Designing a minibinder against Aspergillus phospholipase A2

The surface to be covered on this Aspergillus phospholipase A2 is part helix and part loop. The helical part mixes nonpolar side chains with arginine, lysine and histidine, while the neighbouring loops present prolines, a leucine and a phenylalanine, among other residues. The binder is a helical protein of 86 residues.

Target sequence: MKANSFLIALLPTALAIPLPTPNEGATSLSESQRLQSITDELMFGLELPDFTARREANDPPQLDWYSDGCTRAPSNPLGFPFQRACERHDFGYQNYRIQGRFTKAAKAQIDLRFKEDLYYQCELGRAVGICKKLARLYYRASGRHGGKDAAKRRELDELL

Starting binder sequence: MTPEERRILEEMKALLEYILERGGPPTPEERERFRRLLAAYQGVNPYFESAEAWLFFLDKAGGDPAERRETLETMIEIVEDELARA

Computed backbone of the complex, before any changes:
Amino acid sequence: MKANSFLIALLPTALAIPLPTPNEGATSLSESQRLQSITDELMFGLELPDFTARREANDPPQLDWYSDGCTRAPSNPLGFPFQRACERHDFGYQNYRIQGRFTKAAKAQIDLRFKEDLYYQCELGRAVGICKKLARLYYRASGRHGGKDAAKRRELDELL
Amino acid sequence: MTPEERRILEEMKALLEYILERGGPPTPEERERFRRLLAAYQGVNPYFESAEAWLFFLDKAGGDPAERRETLETMIEIVEDELARA
Repeated sequence: MKANSFLIALLPTALAIPLPTPNEGATSLSESQRLQSITDELMFGLELPDFTARREANDPPQLDWYSDGCTRAPSNPLGFPFQRACERHDFGYQNYRIQGRFTKAAKAQIDLRFKEDLYYQCELGRAVGICKKLARLYYRASGRHGGKDAAKRRELDELL
Repeated sequence: MTPEERRILEEMKALLEYILERGGPPTPEERERFRRLLAAYQGVNPYFESAEAWLFFLDKAGGDPAERRETLETMIEIVEDELARA
């Protein structure tokens, strides 16, 4: 199990396909497919603290880790650490766009994960009910205004 | 909490309640008044650490009638929670 998941090396494949590197990484997923699989694990398979650890390590470095926090919105309202949730939300949008996978369905899944992440942060602190009301405002704003264009946009503030 | 901090929070609450009861979007004057109240508030509670946060929510109340009530009510509850800490 681990041997298969760790080594891109030495996986010859019958990829007589265009760029089959005839030898090492060839049996395996292409680099693009590998990065897509890792993106999805980071986005949907990890709890938020584990994602944050990967982000802080830039691991893997081939993905886009840039975030300015909660773009055009408060990052840590009321001391709630919404910044970490916004960082994963940015990660999802950016990498899905780069990978040519940023569909309406993907956006909806990324936005739903964003709500889950915000709620997770709320449950760690005080005033959970108030925190979740703020979280719903953030989630609704991203669903309504975020990702309307293909390029790098968060439109939360532009539609006020 | 100091008396001045309490006074500022009460003015924030009163302004938000007025906008909620009156209906319609916040006016530019109301937005500026709220901004000044935020800038004057010097309590240690991180809730109020960034005026940008609060102005973002106030602007959302002006931009989406379907969510205006929920947004203003949430902002009022946050101010009330801070007042209750005293």

All structures and binding outcomes described here come from computation, and none has been measured. Every mutation is in the binder, and each mutant is made from and compared with the working design, the best one up to that point.

1. What happens on changing aspartate 59 to asparagine in helix 3 and arginine 85 to valine in helix 4? The starting design has no reliable placement on the target, so neither residue has known partners. Predicted affinity falls. The mutant cannot be placed reliably either, leaving no contacts to explain the result, and the starting design stays.

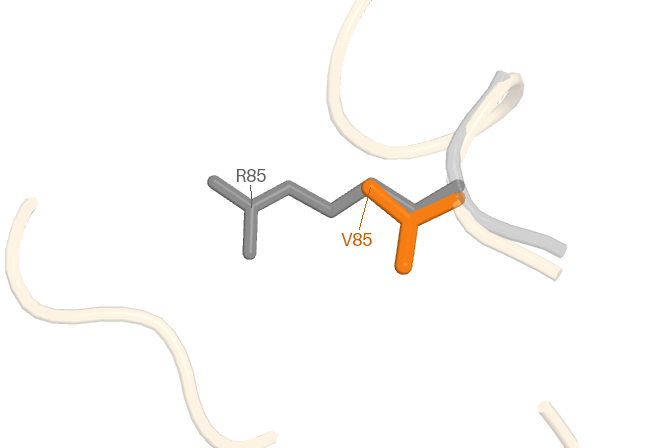
Arginine 85 to valine, with the earlier binder overlaid on the mutant's pose and no target residue near enough to draw; close-ups show old side chains in gray, new ones in orange and target residues in blue. Only one of the repeated predictions is pictured each time, with dashes for its possible hydrogen bonds; the text goes by what most predictions agree on, which may be fewer bonds.

2. How does helix 3 respond to changing phenylalanine 57 to tyrosine and glycine 63 to methionine? Again the original contacts are unknown. The pair is expected to reduce affinity and is dropped. Both mutations add bulk, but the binding geometry remains too uncertain to blame either.

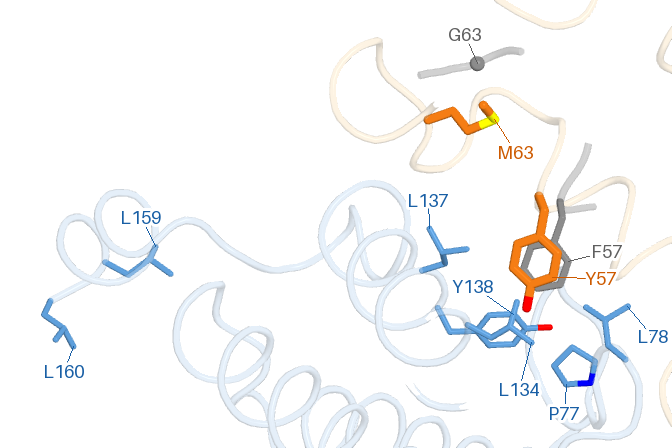
Phenylalanine 57 to tyrosine and glycine 63 to methionine, with target residues including Pro77, Leu78, Leu134, Leu137 and Tyr138.

3. What does phenylalanine 57 to tyrosine do alone, on the same unplaced binder? Computed affinity drops, so Phe57 stays. The added hydroxyl is the only difference and may be unwelcome here, though without a dependable pose the cause is unclear.

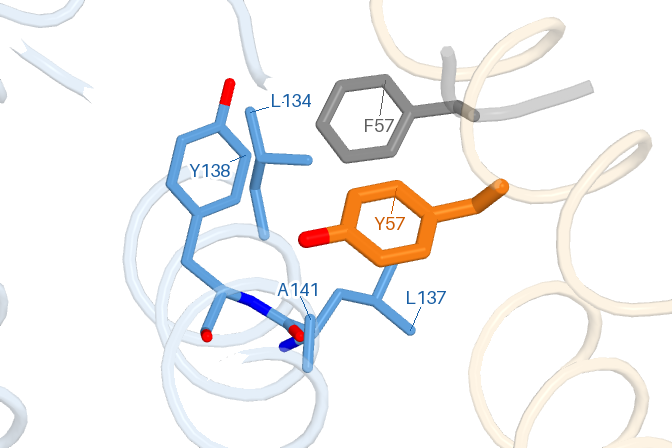
Phenylalanine 57 to tyrosine, with target Leu134, Leu137, Tyr138 and Ala141.

4. What follows from changing alanine 53 to threonine, at a helix 3 position with no assignable contacts? The modelled interface improves, and this mutant becomes the working design. The binder now takes a well-defined position, with Thr53 resting against Pro74, Pro77 and Leu78 in a target loop. A larger, branched side chain probably fills space on this nonpolar patch that alanine cannot reach.

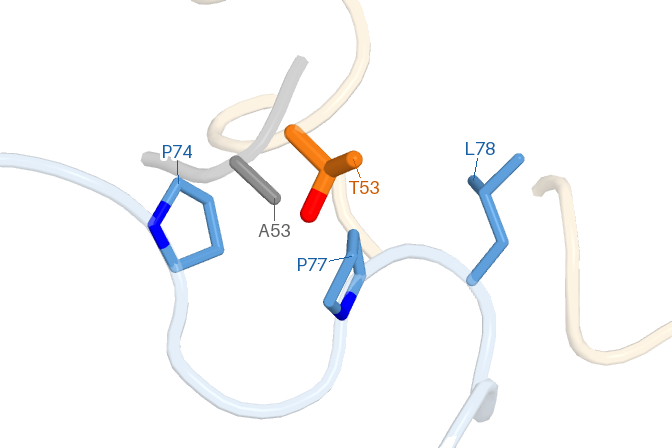
Alanine 53 to threonine, with target Pro74, Pro77 and Leu78.

5. What is the combined effect of lysine 60 to valine, glutamate 67 to phenylalanine and glutamate 77 to alanine? Lys60, in helix 3, grazes target Ala141 and His145. In helix 4, Glu67 forms a salt bridge with target Arg144, and Glu77 with target Lys133. Predicted affinity rises sharply, and all three mutations are kept. Phe67 lies against target Arg140, Ala141 and Arg144, Val60 has no lasting contact, and Ala77 only brushes target Lys133. Elsewhere, binder Asp64 gains a hydrogen bond to target His145, binder Arg85 nears the like-charged target Arg126, and binder Phe57 and Thr71 lose their packing on target Leu137. A ring covering alanine and the hydrocarbon stems of the arginines plausibly outweighs the lost salt bridges, but no single mutation can be credited.

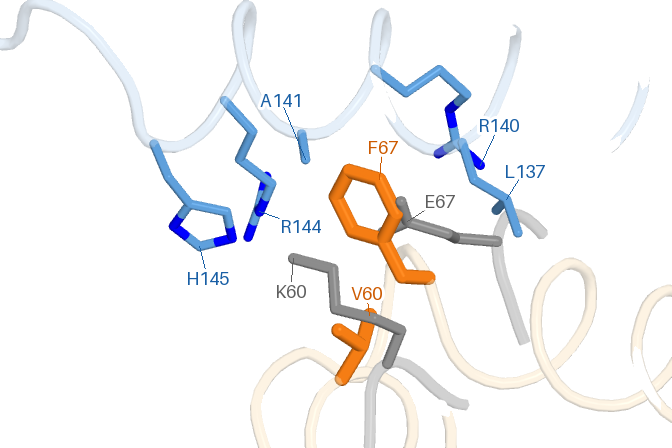
Glutamate 67 to phenylalanine and lysine 60 to valine, with target Leu137, Arg140, Ala141, Arg144 and His145.

6. What comes of changing tyrosine 47 to tryptophan and alanine 66 to serine? Tyr47, in a binder loop, sits against target Leu78 and Phe80, while Ala66 in helix 4 makes a backbone hydrogen bond to target Arg140. The pair is expected to enhance affinity and is carried forward. Trp47 keeps the tyrosine's partners and also reaches target Ala127 and Ile130, and Ser66 preserves the backbone bond. Wider nonpolar coverage by the larger ring is a likely reason, although the serine may contribute.

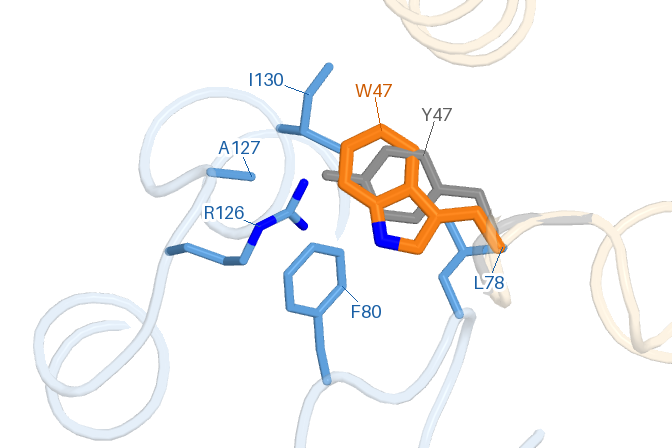
Tyrosine 47 to tryptophan, with target Leu78, Phe80, Arg126, Ala127 and Ile130.

7. How does the design fare with tryptophan 54 to threonine, serine 66 to isoleucine and threonine 71 to tyrosine? Trp54, in helix 3, leans on target Leu78. In helix 4, Ser66 has its backbone bond to target Arg140, and Thr71 just reaches target Leu137. The modelled interface deteriorates severely, and the mutant is discarded. It no longer has a reliable placement. Losing a large ring while crowding helix 4 could be responsible, but these effects cannot be separated.

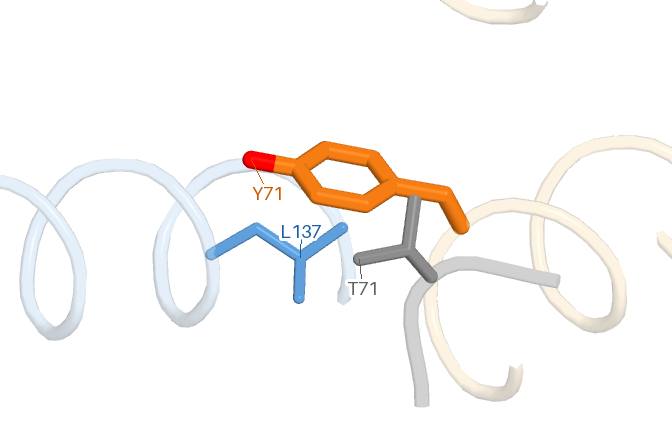
Threonine 71 to tyrosine, with target Leu137.

8. What if two rings are exchanged, phenylalanine 56 to histidine and phenylalanine 67 to tryptophan? Phe56, in helix 3, covers target Ala73 and Pro74, and Phe67 covers target Arg140, Ala141 and Arg144. Predicted affinity falls steeply, so both phenylalanines remain. The mutant's position on the target is uncertain. Histidine may be too polar for its patch, tryptophan too large for its own, or both.

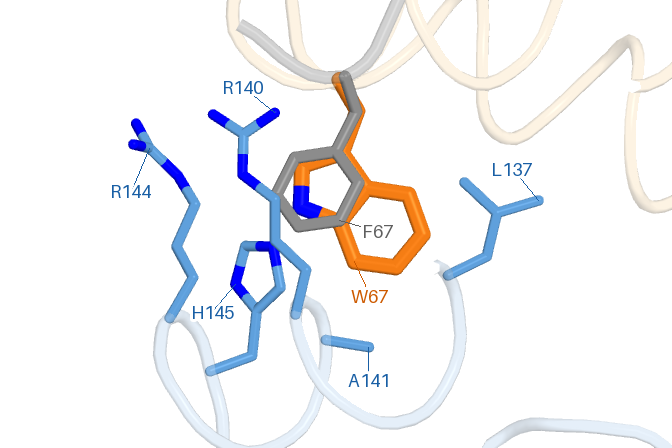
Phenylalanine 67 to tryptophan, with target Leu137, Arg140, Ala141, Arg144 and His145.

9. What results from glutamate 17 to arginine together with threonine 53 to valine? Glu17, in helix 1, has no persistent partner on the target, whereas Thr53 meets target Pro74, Pro77 and Leu78. The modelled interface improves, giving a new working design. Arg17 also lacks a steady partner, and Val53 keeps the threonine's contacts. Valine has a similar shape with a methyl in place of the hydroxyl, which probably suits this nonpolar patch better, though the distant charge reversal could also matter.

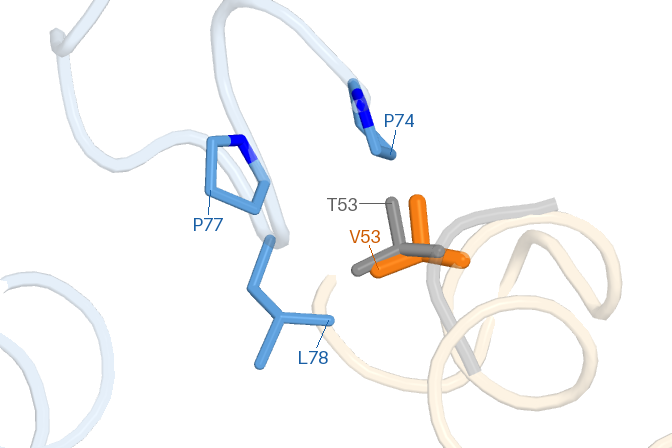
Threonine 53 to valine, with target Pro74, Pro77 and Leu78.

10. What happens with arginine 7 to proline and tryptophan 47 to arginine? Arg7, in helix 1, has no regular target contact. Trp47 touches target Leu78, Phe80, Ala127 and Ile130, and in the working design also hydrogen-bonds to the backbone of that leucine. These mutations are expected to reduce affinity greatly and are not kept. Neither new residue holds on to the target, although binder Phe57 picks up target Tyr138. A charged chain is probably a poor substitute for the ring among nonpolar partners, and proline may also disturb helix 1.

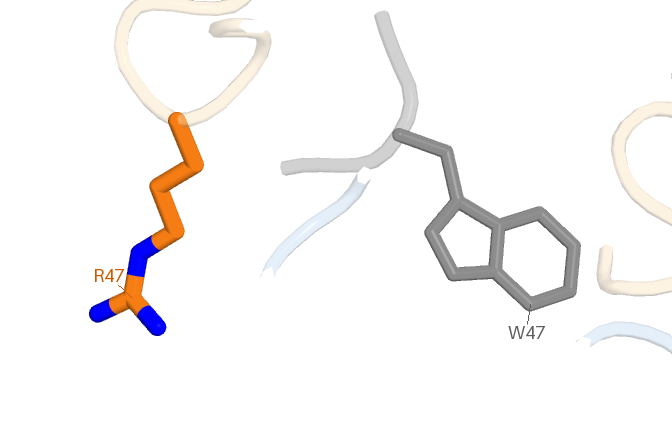
Tryptophan 47 to arginine, with the earlier binder overlaid on the mutant's pose and no target residue near enough to draw.

11. What is the effect of glutamate 49 to proline, at a binder loop position with no stable target contact? Computed affinity falls a long way, and Glu49 is retained. Pro49 meets target Leu134 and the binder shifts, bringing its Trp47 onto target Pro81 and Gly125 and its Phe57 onto target Leu137. However, binder Val53 leaves target Pro77 and Leu78, and binder Trp54 also loses that leucine. Proline's constrained backbone may reshape the loop and draw helix 3 away from more valuable contacts.

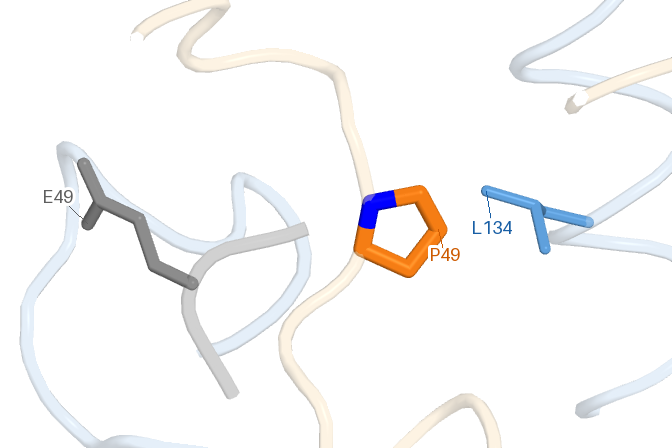
Glutamate 49 to proline, with target Leu134 and the earlier binder overlaid on the mutant's pose.

12. How do serine 66 to alanine and phenylalanine 67 to tyrosine affect the design? At this stage Ser66 hydrogen-bonds to target Arg144 besides its backbone bond to Arg140, and Phe67 rests on both arginines and target Ala141. The modelled interface deteriorates markedly, and the working design stands. Ala66 keeps the backbone bond but now merely touches target Arg144. Tyr67 keeps the ring's contacts, reaches target His145 and hydrogen-bonds to the target backbone at Arg140 and Ala141, while binder Trp54 loses target Leu78. The new bonds may not repay the lost serine bond and the cost of taking the tyrosine hydroxyl out of water, though the contacts do not fully explain so large a drop.

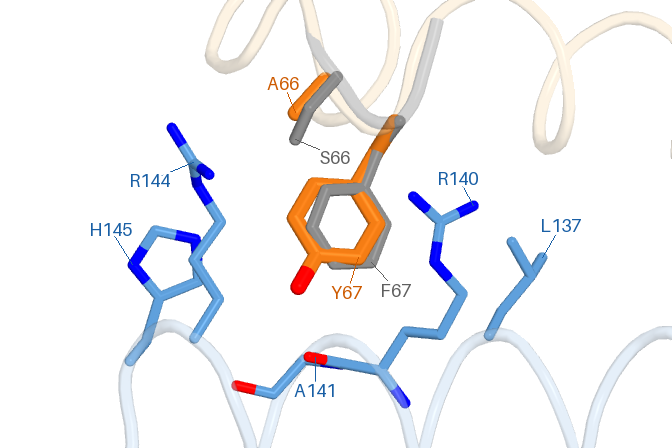
Phenylalanine 67 to tyrosine and serine 66 to alanine, with target Leu137, Arg140, Ala141, Arg144 and His145.

13. What follows from proline 26 to alanine and serine 50 to alanine? Both sit in binder loops, and neither touches the target consistently. Predicted affinity falls heavily, and the mutant is set aside. It has no dependable pose, and direct contacts offer no explanation. One or both original residues may help the loops hold the helices in position.

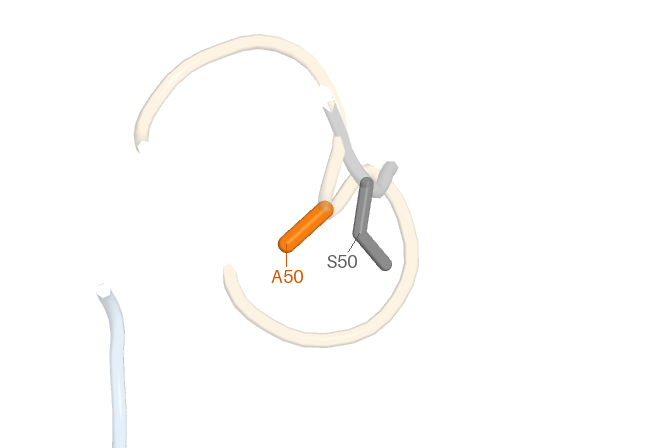
Serine 50 to alanine, with the mutant overlaid on the earlier design's pose and no target residue near enough to draw.

14. How does helix 4 respond to phenylalanine 67 to leucine and threonine 71 to isoleucine? Phe67 spans target Arg140, Ala141 and Arg144, and Thr71 skims target Leu137. The pair is expected to reduce affinity substantially and is dropped. Ile71 settles against that leucine, but Leu67 retains only target Arg140. Binder Trp54, Thr74 and Ala77 also lose their packing against target Leu78, Leu134 and Lys133, respectively. Leucine probably lacks the broad, flat face that suits position 67, although Ile71 could also be nudging the helix away.

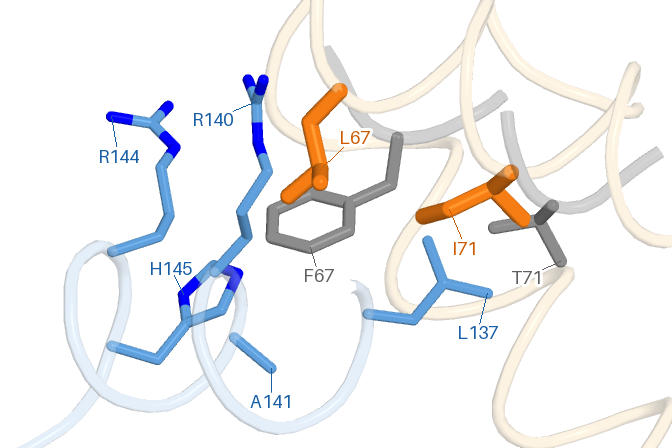
Phenylalanine 67 to leucine and threonine 71 to isoleucine, with target Leu137, Arg140, Ala141, Arg144 and His145.

15. What comes of tryptophan 54 to phenylalanine with aspartate 81 to histidine? Trp54 lies against target Leu78, and Asp81, in helix 4, has no steady target partner. Predicted affinity is essentially unchanged, so the working design is kept. Phe54 only grazes that leucine, His81 meets target Ile130, and the binder shifts. Its Phe57 gains target Leu137, Tyr138 and Ala141, while its Trp47 loses target Phe80 and Ala127 and its Val53 loses target Leu78. The gains and losses appear to cancel.

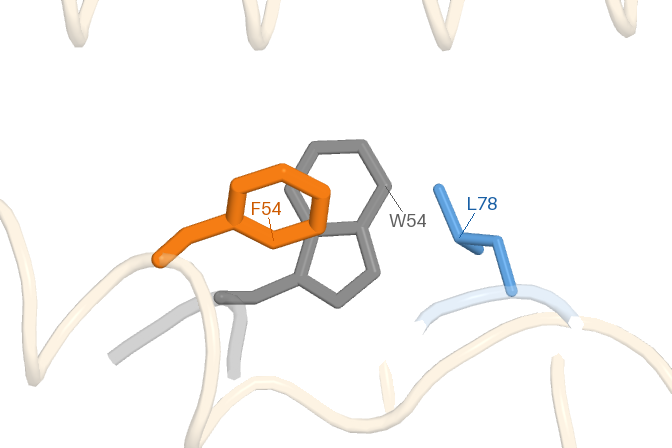
Tryptophan 54 to phenylalanine, with target Leu78 and the earlier binder overlaid on the mutant's pose.

The best design overall is mutant 9, with a confidently modelled interface and far higher predicted affinity than the start. Its mutations give it Arg17, Trp47, Val53, Val60, Ser66, Phe67 and Ala77.

Final binder sequence: MTPEERRILEEMKALLRYILERGGPPTPEERERFRRLLAAYQGVNPWFESAEVWLFFLDVAGGDPSFRRETLETMIAIVEDELARA

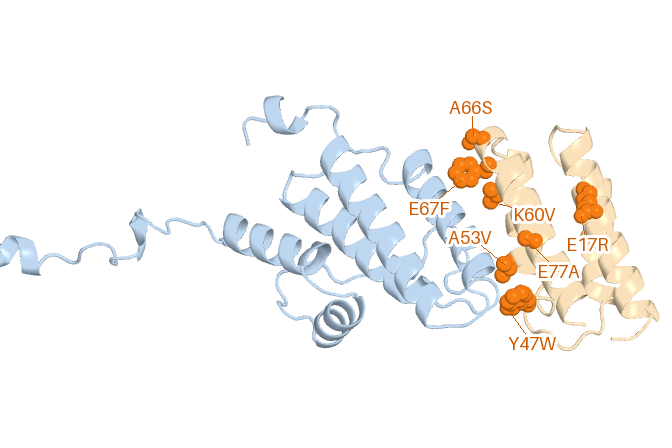
The whole final complex, with the target in pale blue, the binder in pale orange and side chains that differ from the start as orange spheres.

The predictions favor a binder that covers the target's loops with nonpolar side chains. That means a large aromatic at binder position 47, reaching target Leu78, Phe80, Ala127 and Ile130, and a small branched residue at 53, against target Pro74, Pro77 and Leu78. The binder's Trp54, Phe56 and Phe57 extend this face, and phenylalanine is tolerated at 54, at least alongside histidine at 81.

Along the target's helical surface, the predictions favor phenylalanine at binder position 67, lying across target Arg140, Ala141 and Arg144, with acidic or small polar neighbours. Binder Asp64 and Ser66 bond to target Arg144, and binder Glu70 pairs with target Arg136 and Arg140. Further along, the binder's Thr74, Ala77 and Ile78 supply compact packing between target Ile130 and Leu137.

The predictions disfavor proline at binder position 49. They also caution against arginine at 47, histidine at 56, replacing Ser66, enlarging Thr71, using tryptophan, tyrosine or leucine at 67, and putting alanines at loop positions 26 and 50, although each of these appears only alongside other mutations. In these models, a new contact is often a poor trade when it loosens the packing already in place.